# Fitting a minibinder to a Clostridium PRD domain

The binder covers a broad, mostly helical surface of a PRD domain-containing protein from Clostridium, where hydrophobic side chains lie among charged ones. All structures and binding effects here come from computation, and none is an experimental measurement.

Target: MDLTLRLNILRDAGQIDDEIHGNLLKIIDIVKEKWGIELTEENGAMFITHMSIALKRIKENNIVEPMEDFLYEGLKKEKDFEKSEEMVNTFVQEISISIPEEEKSFIVMHLCTLLSL

Starting binder: PEEEEDLLDEIKEDMMRNYRILMRLLRRILENSDLDEDQKRRKERRIDREFADYMKEFLEALKDHLRRRNERDLEDDDRDRDRDRRRRDRDD

Modelled complex:
């Protein structure tokens, strides 16, 4: 099942607006186009949900505290860390919301989880 | 109602599987850290609570969405039935 239902539910519940909704669809397209990964409910529900929460937080000027050092150092040892960083750095250039560095680390964590599927 | 229950179960199972993978990653990192066991447990319990709350809220939102979709489908059926009546009435 694709992620369109989840995105519509999140918008209907007021968790995301039309801008975030459109940005998430664009991210889904980029991940498929550049890395051949089809995001679905099976592999991408947690990632898309995190992105929804993070983008709403960013639009509200509610910047998350930086990832704790022990967590980031452990994350750097994950097999998919470099690929996940590349993915984040690619899609943040294509969306309308500026993602601060503090948020990128948590997005990388969710991508590492997704890529382990 | 059976199709709805199957969809809810499938989405719940997918969310749980994704969460277990995330927790496996976090536990791996926690085990290699200098944190004491109380700190590790507190961090895991916080994440467990946040995920449980999120899953409950999303499943409720999904149920509400499906209810509204069913209401729209019933309205569309009524409009189609009314349109068919108009066509029959125009047989002069």
């Amino acid at each position: 099942m694709d992620l369109t239902l989840r995105l519509n539910i999140l918008r209907d519940a007021g968790q995301i607006d039309d801008e975030i909704h459109g940005n998430l669809l664009k991210i889904i397209d980029i991940v498929k186009e550049k890395w051949g990964i089809e995001l679905t409910e099976e592999n991408g529900a947690m990632f898309i949900t995190h992105m929804s929460i993070a983008l709403k937080r960013i639009k509200e000027n509610n910047i998350v505290e930086p990832m704790e050092d022990f967590l980031y150092e452990g994350l750097k040892k994950e097999k998919d860390f470099e690929k996940s960083e590349e993915m984040v750095n690619t899609f943040v250039q294509e969306i309308s919301i500026s993602i601060p560095e503090e948020e990128k680390s948590f997005i990388v964590m969710h991508l590492c989880t997704l890529l382990s599927l | 109602p059976e199709e709805e229950e199957d969809l809810l179960d499938e989405i719940k199972e997918d969310m749980m599987r994704n969460y277990r993978i995330l927790m496996r990653l976090l536990r791996r990192i926690l085990e290699n850290s200098d944190l004491d066991e109380d700190q590790k447990r507190r961090k895991e319990r916080r994440i467990d609570r946040e995920f449980a709350d999120y899953m409950k809220e999303f499943l409720e939102a999904l149920k509400d969405h499906l209810r509204r979709r069913n209401e729209r489908d019933l309205e569309d059926d009524d409009r189609d039935r009314d349109r068919d009546r108009r066509r029959r009435d125009r047989d002069d």

The 92-residue binder meets this surface with two helices and their connecting loop. Each step makes one or more replacements in the template, the best design so far, and is compared with it. Replaced residues always belong to the binder, and their contact partners to the target.

## The loop and first helix

Step 1 changes serine 33 to threonine in the loop, where the serine only grazes target Phe70. The variant is predicted to bind on par with the template, which stays. Thr33 rests against Phe70, but its extra methyl group apparently adds little.

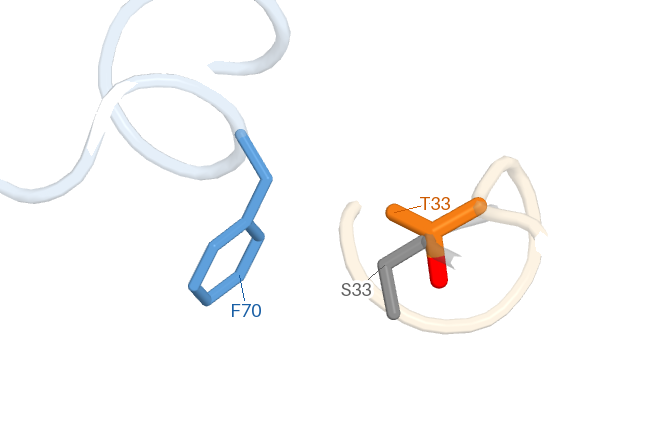
Serine 33 to threonine beside target Phe70, with the old side chain gray, the new one orange and target residues blue. Here and below, any dashes link polar atoms that lie close in one sampled model; a bond that most other predictions lack is treated as absent in the text.

Step 2 combines asparagine 18 to arginine, arginine 28 to lysine, isoleucine 29 to asparagine and arginine 68 to asparagine. Asn18 hydrogen-bonds to the target's Glu42 backbone and touches Met46, Arg28 pairs with Glu78, Ile29 lies against Phe70, Leu71 and Gly74, and Arg68 brushes Asp12. Introducing these is predicted to lower binding sharply, and the template stays. No reliable pose emerges, and no single replacement can be blamed.

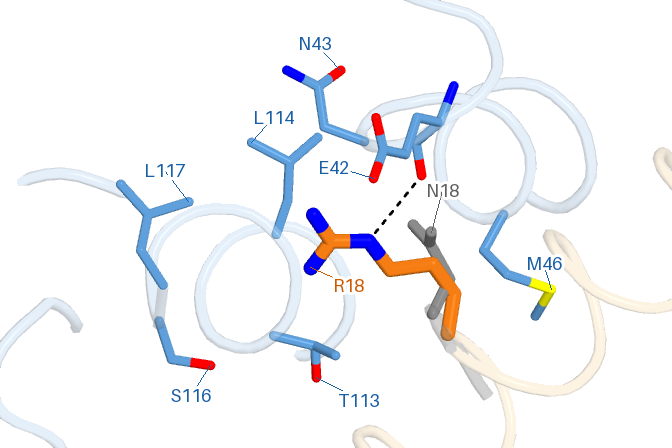
Asparagine 18 to arginine, with target Glu42, Asn43, Met46 and Thr113 among the residues drawn.

Step 3 changes asparagine 18 to glutamine alone, at the same contact with target Glu42 and Met46. The predicted outcome is a more stable complex, and this becomes the template. Gln18 hydrogen-bonds to the target backbone at Glu41, Glu42, Ala45 and Met46. An extra methylene probably brings the amide within reach of groups that asparagine misses.

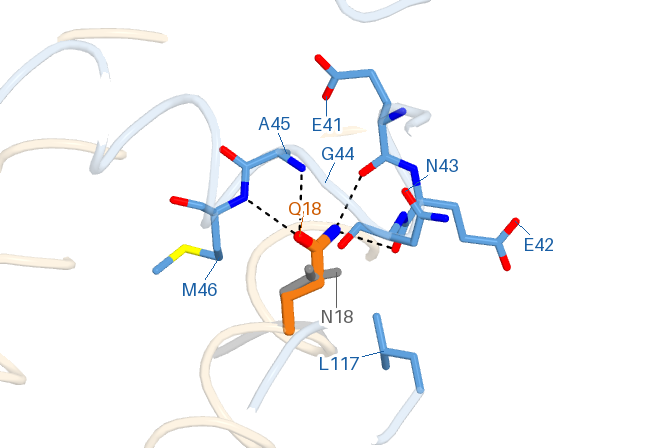
Asparagine 18 to glutamine beside target residues Glu41 through Met46.

Step 4 changes glutamine 18 to leucine, at the center of those backbone bonds. The variant is expected to bind far more weakly than the template, so Gln18 stays. Its pose cannot be modelled with confidence. Leucine is similar in size but has no side-chain hydrogen bonding, which suggests that the amide is what matters.

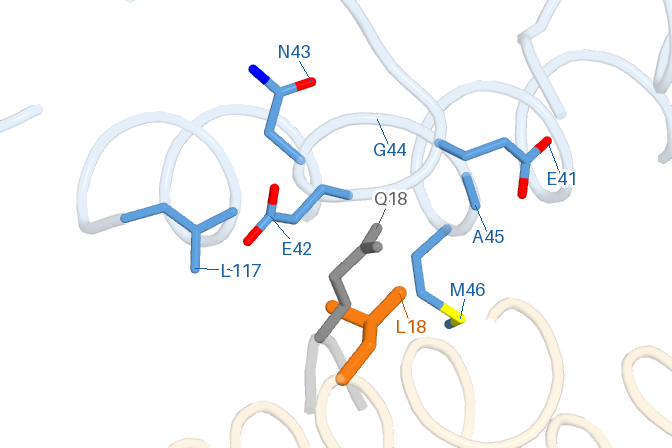
Glutamine 18 to leucine, laid onto the earlier design's pose beside target Glu41 through Met46.

## The faces of both helices

Step 5 changes phenylalanine 58 to methionine in the second helix, where the ring touches target Met1, Arg6, Ile9 and Leu10. This is expected to lower binding greatly, and it is set aside. Met58 keeps these partners except Met1, while binder Asp14 ends up near the like-charged target Glu41. A flexible chain may fill the site less well in this template.

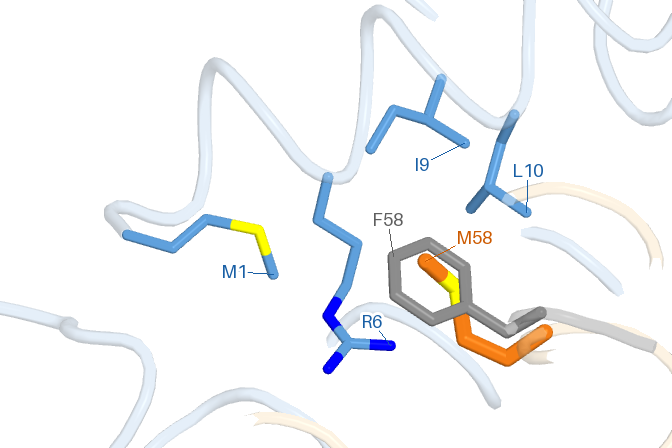
Phenylalanine 58 to methionine among target Met1, Arg6, Ile9 and Leu10.

Step 6 pairs leucine 25 to threonine with leucine 62 to valine. Leu25 contacts target Glu78 and Met109, and Leu62 contacts Ile9. The computed stability of the complex is about unchanged, and the template stays. Thr25 retains only Glu78 and Val62 still reaches Ile9, so smaller side chains seem tolerable here.

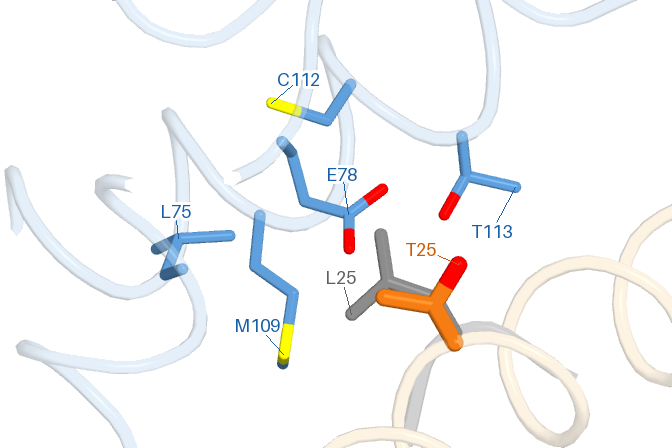
Leucine 25 to threonine near target Leu75, Glu78, Met109, Cys112 and Thr113.

Step 7 makes arginine 17 to serine, leucine 22 to glutamine, leucine 30 to valine and lysine 43 to tyrosine. Arg17 skims target Glu42, Leu22 meets Met109, Leu30 and Lys43 touch Phe70, and Lys43 also forms a salt bridge with Glu68. The variant roughly matches the template in predicted binding, and is not kept. Gln22 hydrogen-bonds to His110 and Tyr43 lies against Glu68, Phe70 and Leu71, perhaps offsetting the lost salt bridge and the looser contact of Val30.

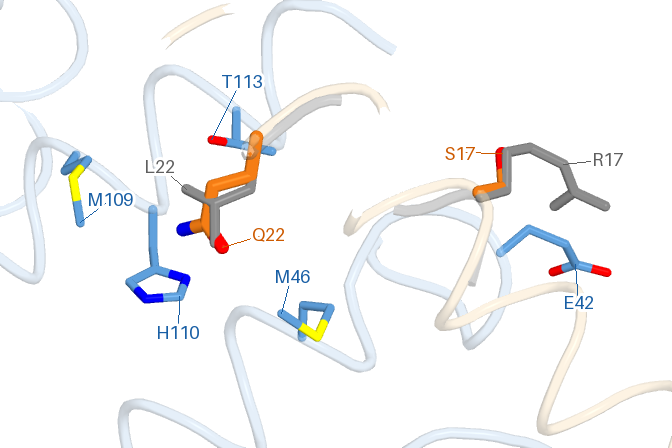
Leucine 22 to glutamine and arginine 17 to serine, with target Glu42, Met109, His110 and Thr113.

Step 8 combines asparagine 32 to arginine with tyrosine 54 to glutamine. Asn32 has no lasting partner, and Tyr54 leans on target Ile53. Introducing the pair is predicted to raise binding, and both enter the template. Arg32 hydrogen-bonds to the Gly74 backbone despite the nearby positive Lys77, and Gln54 contacts Thr49 and Ile53. Arginine's reach may help, but either replacement could supply the gain.

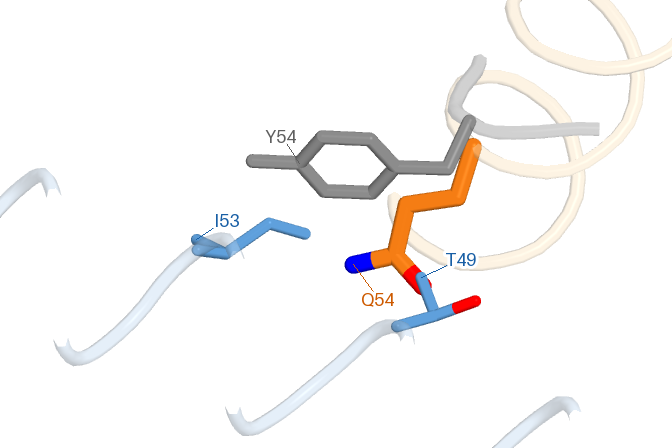
Tyrosine 54 to glutamine beside target Thr49 and Ile53.

Step 9 makes arginine 17 to lysine and leucine 25 to glutamate. Arg17 grazes target Glu42, while Leu25 now nestles among Leu75, Glu78, Met109 and Cys112. The modelled outcome is a strongly destabilized complex, so neither is kept. Lys17 finds no steady partner, and Glu25 hydrogen-bonds to Thr113 but sits near the negative Glu78. Repulsion in a partly hydrophobic site is a plausible cause, though untested alone.

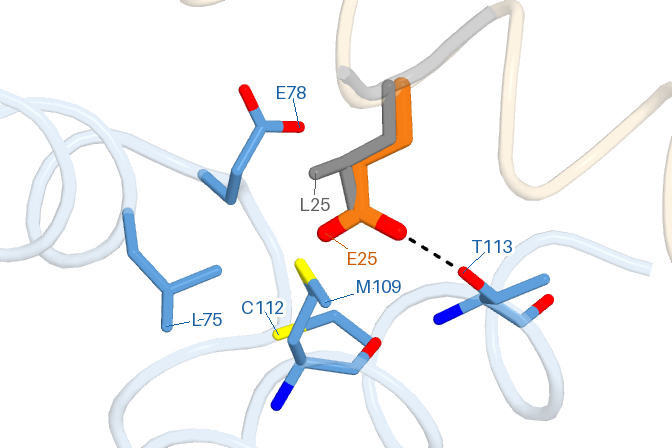
Leucine 25 to glutamate among target Leu75, Glu78, Met109, Cys112 and Thr113.

Step 10 combines isoleucine 11 to leucine, aspartate 14 to threonine, leucine 22 to isoleucine and phenylalanine 58 to tyrosine. Ile11 touches target Met1, Asp14 neighbors Glu42, Leu22 meets Met109 and Thr113, and Phe58 spans Met1, Arg6, Ile9 and Leu10. The variant is predicted to bind much more weakly than the template, which stays. Leu11 and Thr14 both reach Glu41 and Ile22 shifts toward Met46 and His110, but Tyr58 keeps only Arg6. Losing the hydrophobic contacts at binder position 58 may outweigh the gains.

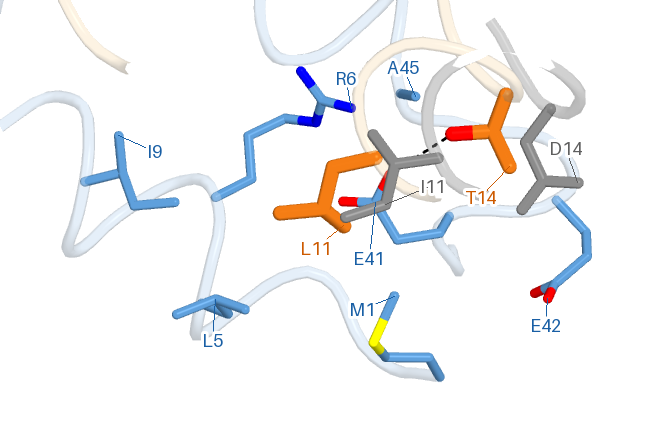
Isoleucine 11 to leucine and aspartate 14 to threonine near target Met1, Leu5, Arg6 and Glu41.

Step 11 changes leucine 25 to phenylalanine, between target Leu75, Glu78, Met109 and Cys112. This is predicted to lower binding, so Leu25 stays. Phe25 loses Cys112, and elsewhere binder Ile29 loses Leu75 and binder Arg32 its bond to Gly74. The ring may be bulky enough to disturb its neighbors.

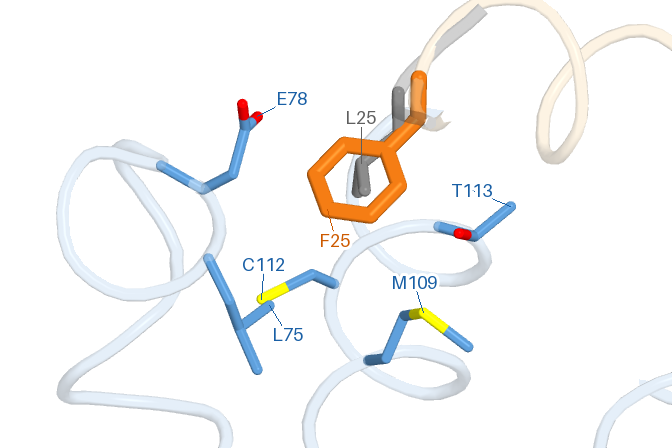
Leucine 25 to phenylalanine among target Leu75, Glu78, Met109, Cys112 and Thr113.

Step 12 makes isoleucine 11 to alanine, isoleucine 29 to leucine, alanine 61 to valine and leucine 62 to arginine. Ile11 touches target Met1, and Ile29 covers Phe70, Leu71, Gly74 and Leu75. Ala61 brushes Ile9 and Ala13, and Leu62 brushes Met1 and Ile9. The set is predicted to destabilize the complex severely and is dropped. Val61 meets Ala13 and Arg62 hardly reaches Ile9, while Ala11 loses Met1 and Leu29 loses Phe70 and Leu71. Thinner hydrophobic coverage is a likely explanation.

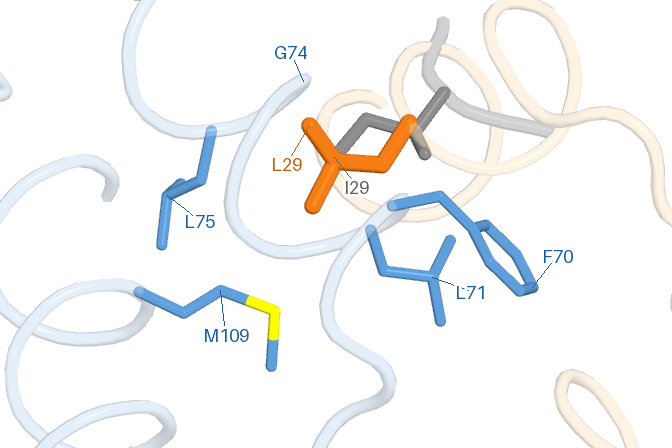
Isoleucine 29 to leucine beside target Phe70, Leu71, Gly74, Leu75 and Met109.

## The flanks of the interface

Step 13 changes glutamine 39 to arginine, at a second-helix position with no regular partner. The variant is expected to bind about as well as the template, which stays. Arg39 forms a salt bridge with target Glu68, perhaps too exposed to water to add much.

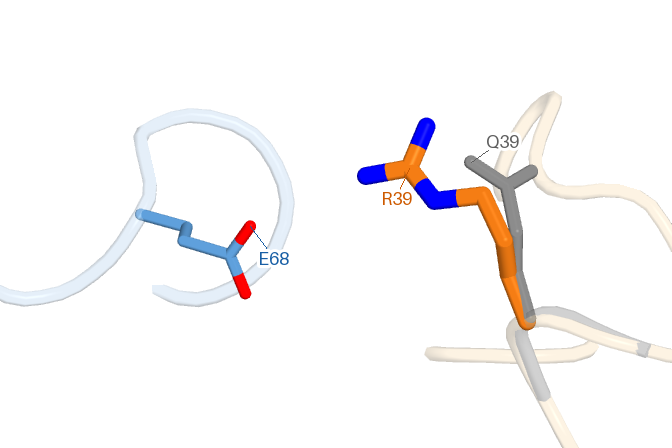
Glutamine 39 to arginine beside target Glu68.

Step 14 changes leucine 35 to tryptophan, where the loop rests on target Phe70. This is expected to leave binding intact, and the template is retained. Trp35 touches both Glu68 and Phe70, but binder Lys43 loses Phe70, so one contact may simply replace another.

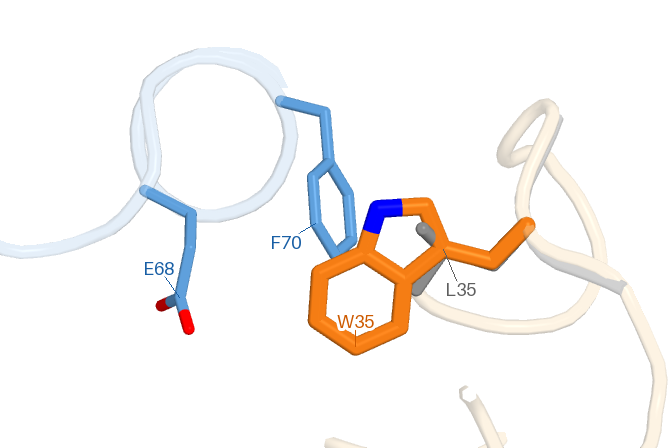
Leucine 35 to tryptophan beside target Glu68 and Phe70.

Step 15 combines glutamine 39 to arginine, lysine 43 to alanine, phenylalanine 58 to methionine and histidine 65 to tryptophan. Gln39 has no partner, Lys43 engages target Glu68 and Phe70, Phe58 spans Met1, Arg6, Ile9 and Leu10, and His65 touches Ile9. The predicted outcome is a more stable complex, and all four enter the template. Trp65 covers Leu5, Ile9 and Asp12 and hydrogen-bonds to Asp12. Met58 trades Met1 for Thr49, while Arg39 and Ala43 only skim the target. The broad indole may contribute, but it is not isolated. Met58 fares badly alone in step 5, so its effect apparently depends on context.

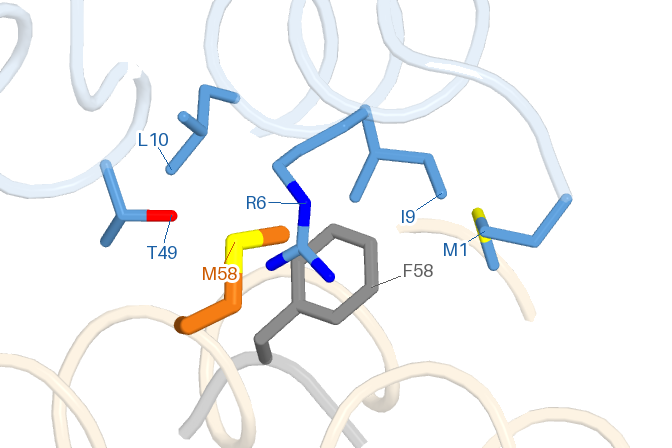
Phenylalanine 58 to methionine with target Met1, Arg6, Ile9, Leu10 and Thr49.

Step 16 pairs isoleucine 11 to methionine with leucine 26 to valine. Ile11 touches target Met1 and hydrogen-bonds to Arg6 through its backbone, and Leu26 brushes Leu71. The variant is predicted to bind more weakly than the template and is set aside. Met11 touches Met1 and Arg6 without that bond, and Val26 remains marginal. Binder Leu22 also loses His110, and binder Arg68 its bond to Asp12, so several small losses may add up.

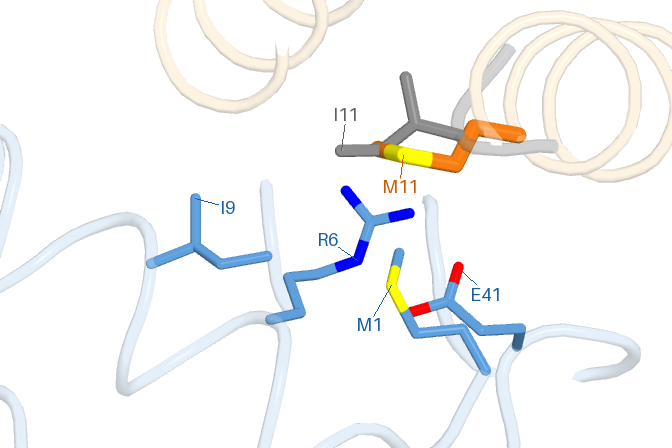
Isoleucine 11 to methionine near target Met1, Arg6, Ile9 and Glu41.

Step 17 changes aspartate 53 to glutamate, at a position with no steady target contact. This is predicted to leave binding intact, and the template stays. Glu53 keeps the charge and likewise finds no partner.

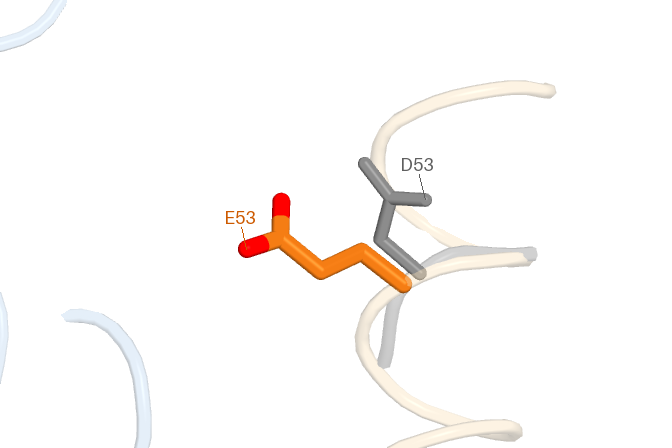
Aspartate 53 to glutamate, with no target residue close enough to draw.

## The whole interface

The best design is the template from step 15, carrying Gln18, Arg32, Arg39, Ala43, Gln54, Met58 and Trp65. Its interface is modelled with confidence, and its predicted binding is far better than that of the starting binder.

Final binder: PEEEEDLLDEIKEDMMRQYRILMRLLRRILERSDLDEDRKRRAERRIDREFADQMKEMLEALKDWLRRRNERDLEDDDRDRDRDRRRRDRDD

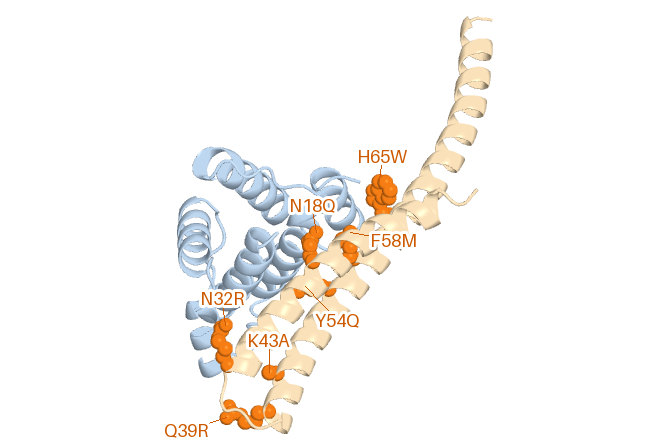
The final complex, with the target pale blue, the binder pale orange and side chains that differ from the start as orange spheres.

The predictions most clearly favor glutamine at binder position 18, where an amide reaches the target backbone between Glu41 and Met46. They also favor aliphatic binder residues along the first helix: Ile11 at target Met1, Leu25 near Cys112, and Ile29 against Leu71, Gly74 and Leu75. Binder position 58 suits a hydrophobic side chain covering target Ile9 and Leu10, with methionine favored only alongside other replacements. Binder Arg32 at the Gly74 backbone, Gln54 at Ile53 and Trp65 at Ile9 and Asp12 are supported as parts of combinations.

The predictions argue against leucine at binder position 18, phenylalanine at 25 and, less certainly, an acid at 25 beside target Glu78. Extra contacts with target Glu68 and Phe70 bring no computed gain on their own.